Student: The target is elongation factor P from Maritimibacter sp., possibly a single domain: MRTILIANERYRTTAGSLAAVFALLAPGAALADRIDGAWCAPDGTQRVTIDGPEITLGSGTVVTGQYTRHEFLYTAPEGASDAGTEIYMRQLGEQDVDVYRDTDPPERWHRCQAVVS

The starting antibody Fv is: VH: DVQLQESGPSLVKPSQTLSLTCSVTGDSITRGAWSWIRKFPGNRLEYMGYVEFDGDIYYNPSLKSRISITRDTSKNQYYLDLNSVTTEDTATYYCANGIRLYWGQGTLVTVSA VL: DIVLTQSPATLSVTPGNSVSLSCRASQSVSQLLHWYQQKSHESPRLLIKFASTRASGIPSRFSGSGSGTDFTLSINSVETEDFGMYFCQQSLQDPTTFGGGTKLEIK

Computed backbone of the complex, before any changes:
């Protein structure tokens, strides 16, 4: 049984324990299954990068959010055009995530890739 | 048009293992998350656990070591095993997809001697 | 666990009138609060996801509002097919939890 947990607090957890925190420090193969990494909007105008509980926005601003293996929740920071918006991200597979802004319908984002066109 | 269908016995004796199958059509269980939920007599709903696209599993602590969720991606099926049942496990069992967007029809499982 | 308290437990209404159903969370669930309808002998049907987004195929007379701890499901001009049980669900924290339900019945 594989268990990824952030044992308490603001995050959705899958079985609370300090072991989940240590799993977040695991080698890159475990991180490849996780929500960590760079995500790009389908229109190409937005990019975010998740690294554990920290998300780096396209502006370079770093925000601390609520992080689990396949989910991320954060509030858009002061100074952003969408300041105060709650953004919820739910990973659907290795390559895609649904992004919910406040109560709006989700937008499907994908992992950023080097584009050759 | 995702469809989920529960199957398994409708009667289980105390101390035995309750085993159910969820058969999924219209989507792959290798995407999103796939859940088991039960509704007790008296309308109380309890979330039992889920398996995610990458095989990651969550179990409700209230069920501890009694619950097991597994899957067979080649059959597009996932499974519930609940060990050591008592009459208090009598409920309608549902499989469900994602953020509860699609629920199966439900199957009543009665635990009695 | 996050406790969801629904009120009232039973709501009697004459068809054509409007009603509001309450769900209160014991701690903030942000926008991750969903509403279901369940009629006798049927599976739960998703009505509203993420506090206010109607699920596909749900009539516009259903609407949701709220964030954090206080949430409302509104039904404008109740129709006879609307009678049944209504449940709220939070998905922010595992285990996902449900409210105890509100029974909507004909007056």
């Amino acid at each position: 049984m594989r268990t990824i947990l952030i044992a308490n607090e603001r995050y959705r957890t899958t079985a609370g324990s300090l072991a989940a925190v240590f799993a977040l420090l695991a080698p890159g193969a475990a991180l490849a299954d996780r929500i960590d990494g760079a995500w790009c909007a389908p229109d190409g105008t937005q990019r975010v990068t998740i690294d554990g509980p920290e998300i780096t926005l396209g502006s370079g601003t770093v925000v601390t959010g609520q992080y689990t293996r396949h989910e991320f929740l954060y509030t858009a920071p002061e100074g952003a055009s969408d300041a105060g918006t709650e953004i919820y991200m739910r990973q659907l597979g290795e390559q895609d995530v649904d992004v919910y802004r406040d109560t709006d319908p989700p937008e499907r984002w994908h992992r950023c890739q080097a584009v050759v066109s | 048009d995702v469809q989920l269908q529960e199957s398994g016995p409708s009667l289980v004796k105390p101390s035995q293992t309750l085993s159910l199958t969820c058969s999924v059509t219209g989507d792959s269980i290798t995407r999103g998350a796939w859940s088991w939920i039960r509704k007790f007599p008296g309308n109380r709903l309890e979330y039992m656990g889920y398996v995610e696209f990458d095989g990651d599993i969550y179990y409700n602590p209230s069920l501890k070591s009694r619950i097991s969720i597994t899957r067979d991606t080649s059959k597009n099926q996932y499974y519930l095993d609940l060990n050591s049942v008592t009459t208090e496990d009598t409920a309608t069992y549902y499989c469900a997809n994602g953020i509860r967007l699609y629920w199966g029809q439900g199957t009543l499982v009665t635990v009695s001697a | 666990d996050i406790v969801l308290t629904q009120s009232p437990a039973t709501l009697s209404v004459t068809p054509g009138n409007s009603v509001s159903l309450s769900c209160r969370a014991s701690q903030s669930v942000s926008q991750l609060l969903h509403w279901y309808q369940q009629k006798s002998h049927e599976s739960p049907r998703l009505l509203i996801k993420f506090a206010s987004t109607r699920a596909s195929g749900i009539p516009s007379r259903f609407s949701g509002s709220g964030s954090g701890t206080d949430f409302t499901l509104s039904i404008n001009s109740v129709e006879t097919e609307d009678f049944g049980m209504y449940f709220c669900q939070q998905s922010l924290q595992d285990p996902t939890t449900f409210g105890g339900g509100t029974k909507l019945e004909i007056k």

How does it sit?

Tutor: Binder residues are marked HC (heavy chain) or LC (light chain) and numbered sequentially; unmarked residues are the target's. HC Gly32 makes a backbone-to-backbone hydrogen bond with Leu92, and HC Phe53 lies against His70 and Gln91 through Glu94. Salt bridges join HC Arg31 to Asp96, HC Glu52 to Arg90, and HC Asp54 and HC Asp56 to Arg69. LC Phe50 rests on Tyr88 and Tyr100. These structures, like every effect on binding we discuss, come from computation rather than experiment.

Student: What about threonine in place of HC Ile57, with aspartate in place of LC Ser30?

Tutor: The modelled interaction gets much weaker. HC position 57 makes no lasting contact either way, while CDR-L1 loses the serine's hydrogen bond to Glu86 and the binder shifts. Aspartate is probably a poor partner for another acid.

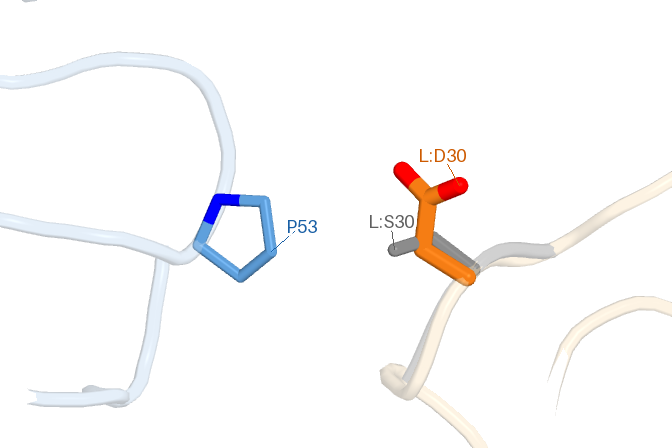
Aspartate in place of LC Ser30 near Pro53, with the old side chain gray, the new orange and the target blue. Dashes in these pictures mark polar contacts in a single prediction; the text counts only contacts that most of the models share.

Student: And tyrosine in place of HC Arg31, with valine in place of HC Ile99?

Tutor: The modelled interaction gets stronger, making this the working design. In CDR-H1, arginine paired with Asp96 but sat near the positive Arg108. Neutral tyrosine hydrogen-bonds to both and lies against Leu92 and Gly93. As the pose shifts, the CDR-H3 valine meets Arg90 and Leu92 instead of Tyr100. Either mutation could be responsible.

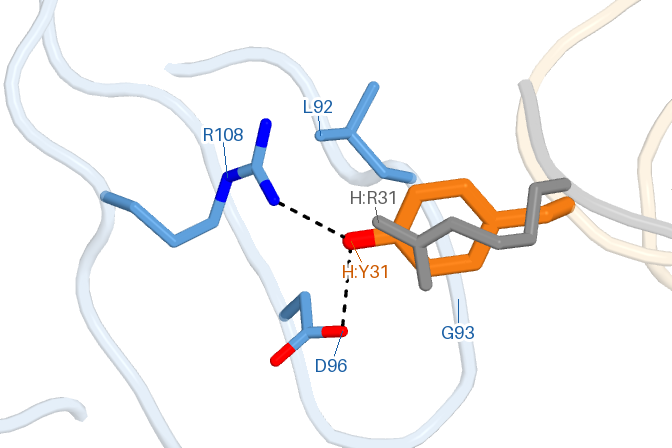
Tyrosine in place of HC Arg31, with Leu92, Gly93, Asp96 and Arg108.

Student: Tyrosine in place of HC Phe53, and serine in place of HC Asp56?

Tutor: That greatly weakens the modelled interaction, and no reliable pose emerges. In CDR-H2, serine cannot reproduce the salt bridge to Arg69, and an added hydroxyl may crowd the ring's site.

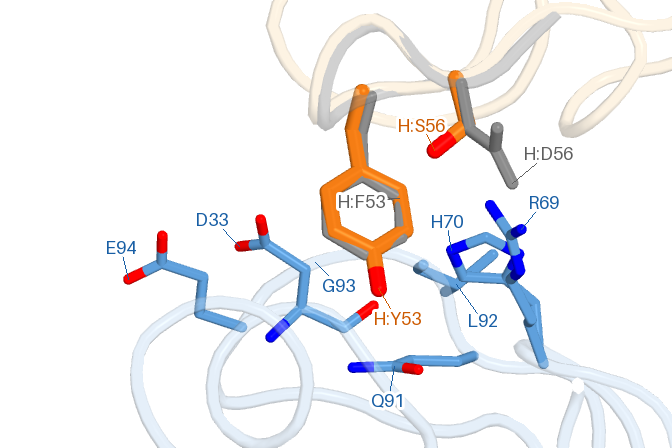
HC Tyr53 and HC Ser56 overlaid on the earlier pose, near Arg69, His70 and Leu92.

Student: How about asparagine in place of HC Tyr31, with alanine in place of LC Ser30?

Tutor: The modelled interaction is far weaker. Asparagine only grazes Leu92, giving up the hydrogen bonds to Asp96 and Arg108, and alanine has no hydroxyl to offer Glu86.

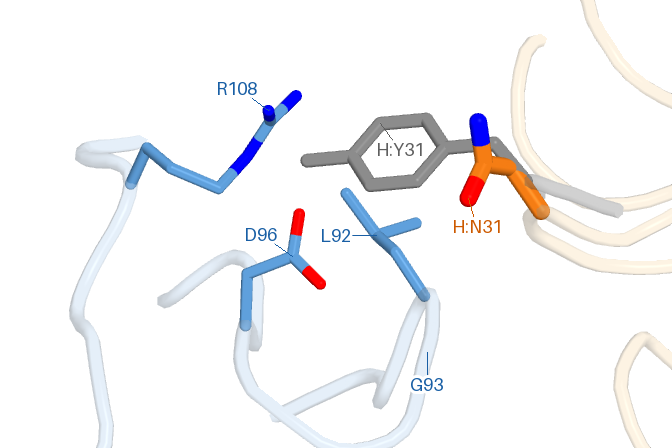
Asparagine in place of HC Tyr31, with Leu92, Gly93, Asp96 and Arg108.

Student: Tyrosine in place of HC Glu52, plus serine in place of LC Leu92?

Tutor: A much weaker modelled interaction results, with the binder's placement uncertain. The CDR-L3 leucine only brushed Leu73, so losing glutamate's salt bridge to Arg90 seems the likelier cause.

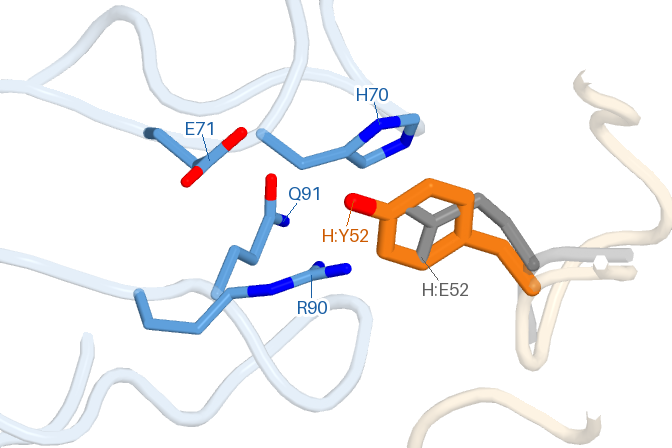
HC Tyr52 overlaid on the earlier pose, near His70 and Arg90.

Student: What if asparagine in place of HC Tyr31 comes with phenylalanine in place of HC Val99?

Tutor: The modelled interaction weakens sharply. Asparagine again loses tyrosine's hydrogen bonds, while phenylalanine keeps Leu92 but leaves Arg90. Its bulk may help explain why the binder docks differently.

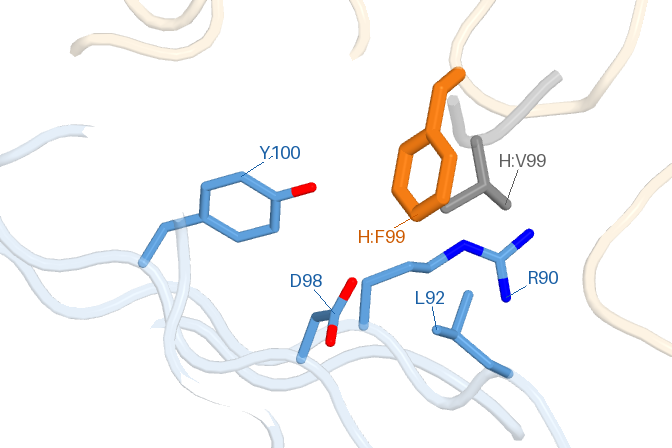
Phenylalanine in place of HC Val99, with Arg90, Leu92 and Tyr100.

Student: Leucine in place of HC Tyr31, and lysine in place of LC Phe50?

Tutor: This pair leaves the modelled interaction far weaker. Leucine's side chain cannot hydrogen-bond and scarcely reaches Leu92 and Gly93. In CDR-L2, lysine retains Tyr100 but loses Tyr88, perhaps because a slim, charged chain covers aromatic rings poorly.

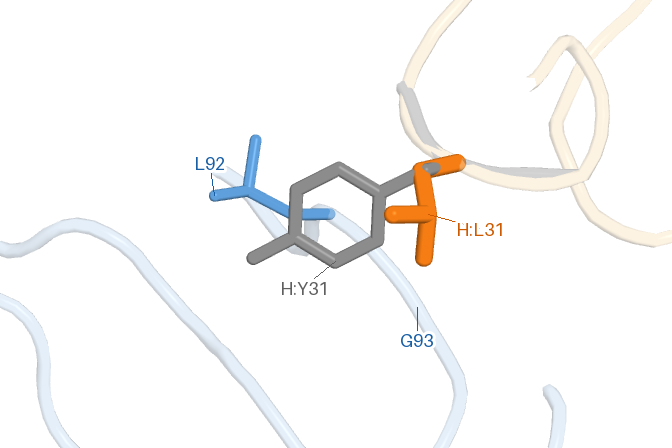
Leucine in place of HC Tyr31, beside Leu92 and Gly93.

Student: What comes of arginine in place of HC Gly32, with tyrosine in place of LC Phe50?

Tutor: The modelled interaction gets much weaker, without a trustworthy pose. A long side chain may obstruct the close backbone approach to Leu92, though tyrosine's hydroxyl could also contribute.

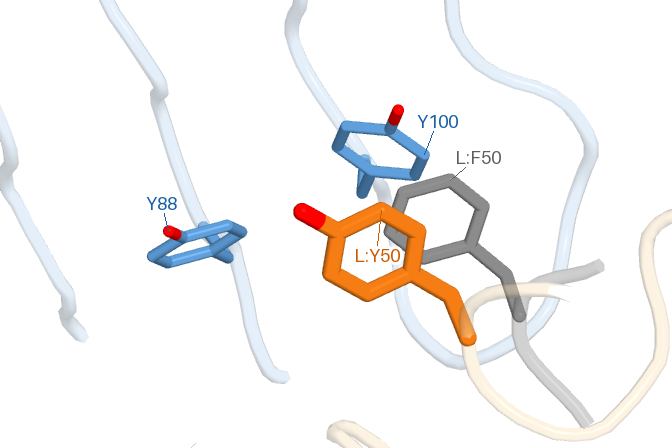
Tyrosine in place of LC Phe50, with Tyr88 and Tyr100.

Student: Leucine in place of LC Phe50, and tryptophan in place of LC Ser52?

Tutor: The modelled interaction is essentially unchanged, so neither is kept. Leucine still contacts Tyr88 and Tyr100, suggesting that a nonaromatic hydrophobe can serve here. Tryptophan leans on Asp102, where serine merely skimmed Thr103, without a net gain.

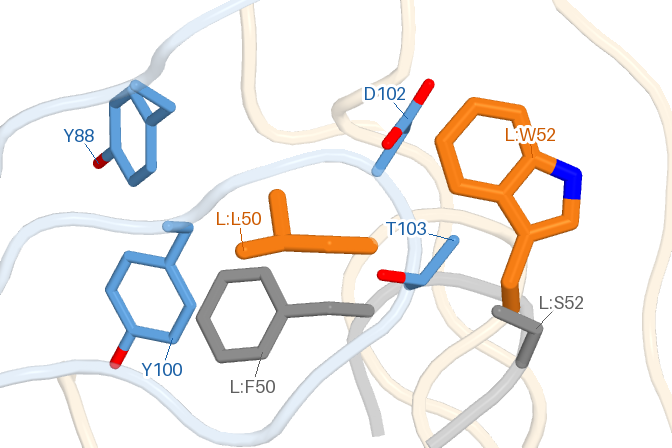
The mutations to LC Leu50 and LC Trp52, with Tyr88, Tyr100, Asp102 and Thr103.

Student: And alanine in place of HC Tyr31, with tyrosine in place of HC Phe53?

Tutor: The modelled interaction becomes far weaker, and the pose is unresolved. Alanine is too small to replace tyrosine's contacts. HC Tyr53 features in another loss, but again not alone.

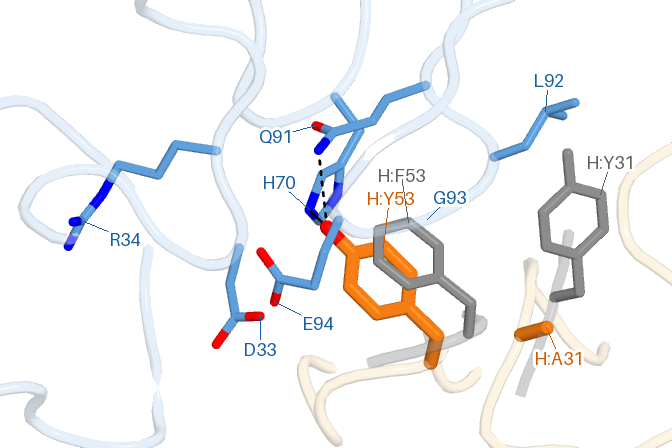
The mutations to HC Ala31 and HC Tyr53, with His70 and Gln91 through Glu94.

Student: Glutamate in place of LC Gln31, plus methionine in place of LC Ser91?

Tutor: Together they weaken the modelled interaction greatly. Glutamate still touches Asp102, but brings negative charge close to it and Glu86, so repulsion is plausible. In CDR-L3, methionine hardly meets Glu71, just like serine.

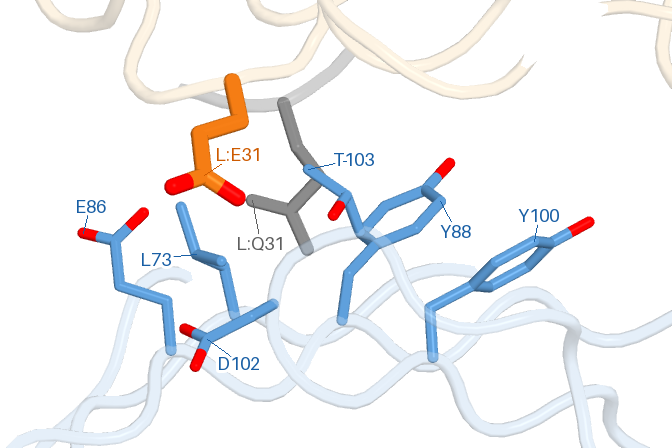
Glutamate in place of LC Gln31, with Glu86, Tyr88, Tyr100 and Asp102.

Student: How does threonine in place of HC Gly32 fare, with glycine in place of HC Asp54?

Tutor: The modelled interaction is much weaker, with no dependable placement. Branched threonine may disturb the backbone pairing with Leu92, and removing aspartate's side chain presumably costs its hydrogen bond to His70.

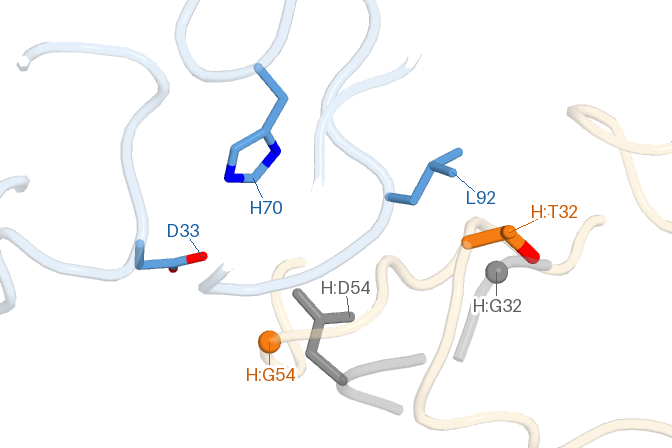
The mutations to HC Thr32 and HC Gly54, with Asp33, His70 and Leu92.

Student: Phenylalanine in place of LC Thr53, and proline in place of LC Thr96?

Tutor: The modelled interaction strengthens, and both join the working design. CDR-L2 trades a hydrogen bond to the Thr103 backbone for a broad ring lying along Asp102, Thr103 and Asp104. In the shifted pose, the CDR-L3 proline reaches Met1, where threonine had no stable partner, and HC Tyr50 meets Arg2. Added packing may explain the gain, but neither mutation is isolated.

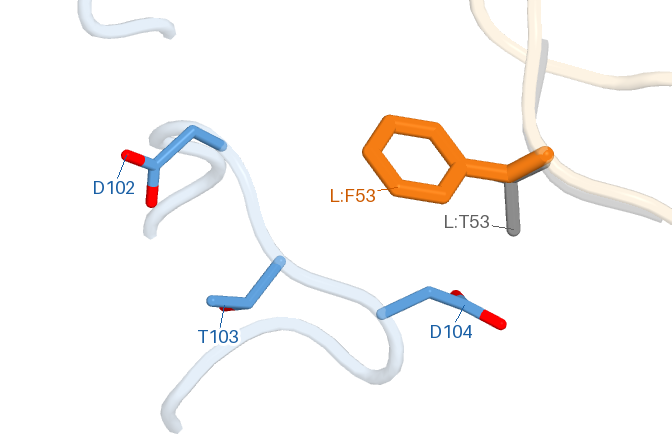
Phenylalanine in place of LC Thr53, with Asp102, Thr103 and Asp104.

Student: What about leucine in place of HC Phe53, with valine in place of LC Phe50?

Tutor: This round gives a far weaker modelled interaction and a different pose. Leucine holds only His70, losing Gln91 through Glu94, and valine leaves the two tyrosines for Thr64 and Gln66. These smaller side chains may underfill the original sites.

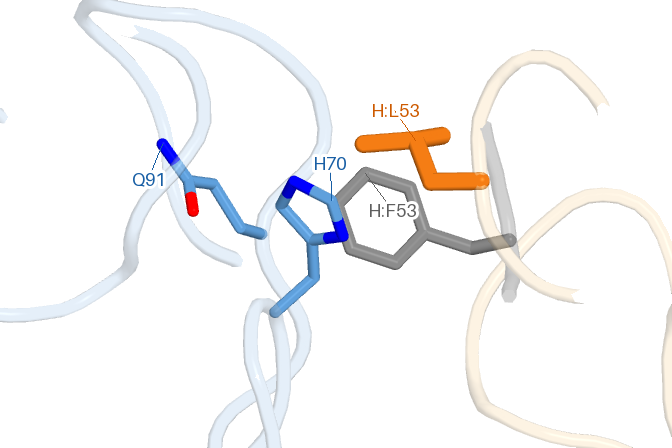
Leucine in place of HC Phe53, with His70 and Gln91.

Student: Serine in place of HC Glu52, and phenylalanine in place of LC Leu32?

Tutor: The modelled interaction weakens steeply, leaving no convincing pose. Serine cannot form glutamate's salt bridges, here to both Arg2 and Arg90, and phenylalanine may be too large for leucine's spot against Tyr88.

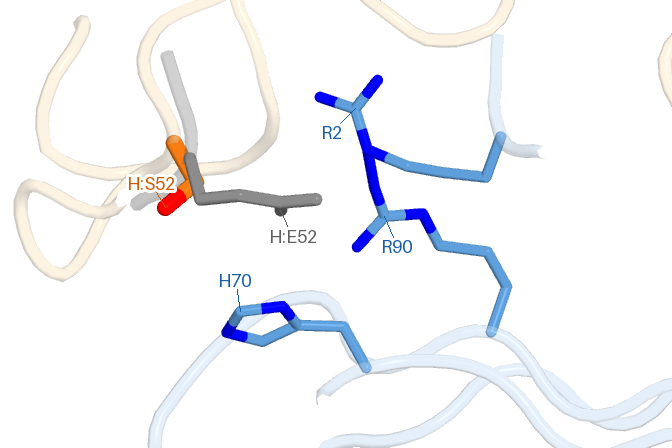
HC Ser52 overlaid on the earlier pose, near Arg2, His70 and Arg90.

Student: And phenylalanine in place of LC Gln31, with methionine in place of LC Ser91?

Tutor: The modelled interaction gets stronger, and the working design takes both. Glutamine was only grazing Glu86, whereas phenylalanine settles against Glu86, Tyr88 and Tyr100. Methionine remains marginal at Glu71 and also accompanied the earlier glutamate, so the uncharged ring seems the likelier contributor, though that is an inference.

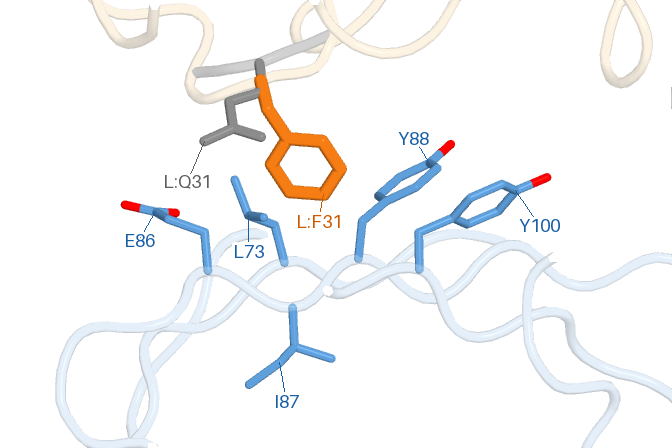
Phenylalanine in place of LC Gln31, with Glu86, Tyr88 and Tyr100.

Student: Tyrosine in place of HC Asp54, plus arginine in place of HC Asp56?

Tutor: That makes the modelled interaction far weaker. The hydrogen bond to His70 and salt bridge to Arg69 disappear, and the binder sits differently, with tyrosine against Pro42 and Asp43. Arg69 would probably repel the new arginine in the old pose.

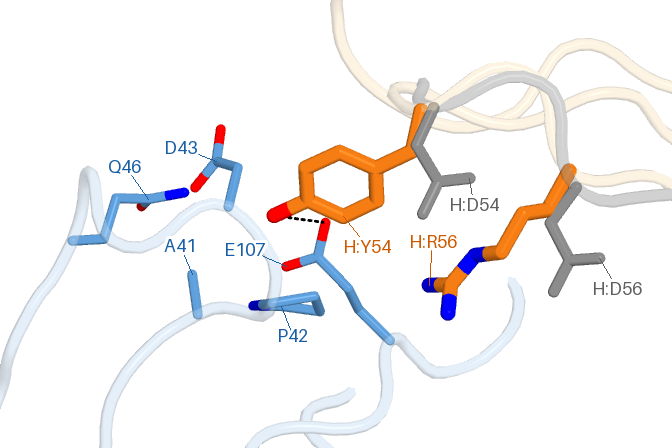
The mutations to HC Tyr54 and HC Arg56, with Pro42, Asp43 and Glu107.

Student: Aspartate in place of HC Ala33, and leucine in place of HC Glu52?

Tutor: The modelled interaction comes out much weaker. Leucine keeps His70, and the CDR-H1 aspartate takes over the salt bridge to Arg90, but the pose shifts and HC Val99 loses that arginine. Where the acid sits apparently matters.

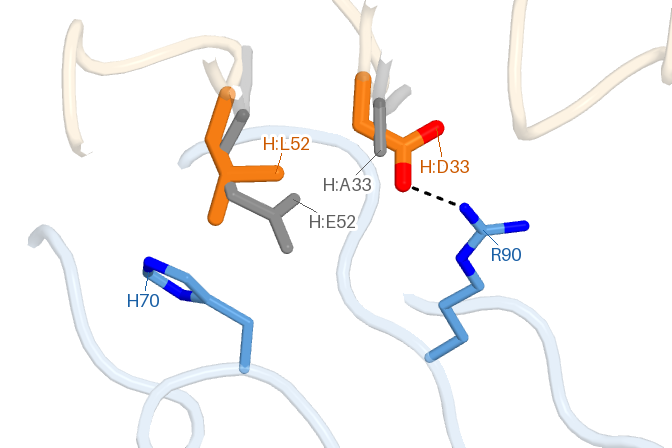
The mutations to HC Asp33 and HC Leu52, with His70 and Arg90.

Student: Which design is best overall?

Tutor: The one carrying HC Tyr31, HC Val99, LC Phe31, LC Phe53, LC Met91 and LC Pro96. Its modelled interaction is far stronger than the starting design's, with a confidently predicted interface: VH: DVQLQESGPSLVKPSQTLSLTCSVTGDSITYGAWSWIRKFPGNRLEYMGYVEFDGDIYYNPSLKSRISITRDTSKNQYYLDLNSVTTEDTATYYCANGVRLYWGQGTLVTVSA VL: DIVLTQSPATLSVTPGNSVSLSCRASQSVSFLLHWYQQKSHESPRLLIKFASFRASGIPSRFSGSGSGTDFTLSINSVETEDFGMYFCQQMLQDPPTFGGGTKLEIK

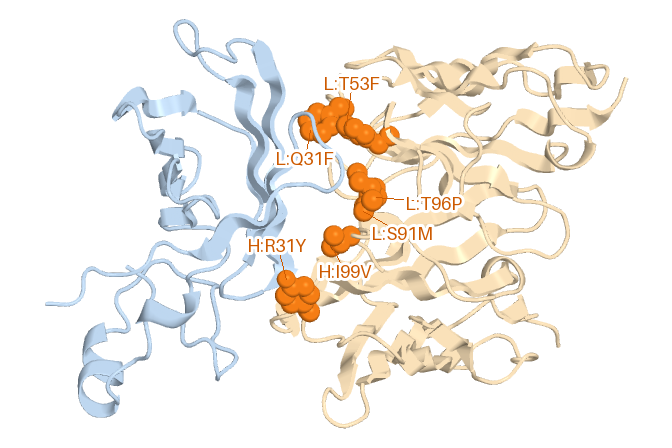
The whole final complex, with the target pale blue, the binder pale orange and side chains changed from the start as orange spheres.

Student: So what does this target want from a binder?

Tutor: Around Leu92, the predictions favor tyrosine at HC 31 for packing and hydrogen bonds, glycine at HC 32 for backbone pairing, phenylalanine at HC 53 and compact valine at HC 99. They favor acids at HC 52, 54 and 56, facing Arg90, His70 and Arg69 respectively.

Over Tyr88 and Tyr100, they favor hydrophobic cover from LC Phe31, LC Leu32 and phenylalanine, or possibly leucine, at LC 50. LC Ser30 supplies a hydrogen bond to Glu86, and LC Phe53 covers Thr103 and Asp104.

Because mutations came in pairs, individual preferences remain inferences. Still, the predictions argue against adding acids near Glu86 and Asp102, removing the CDR-H2 acids, enlarging HC Gly32, or shrinking the aromatic side chains at HC 31 and 53.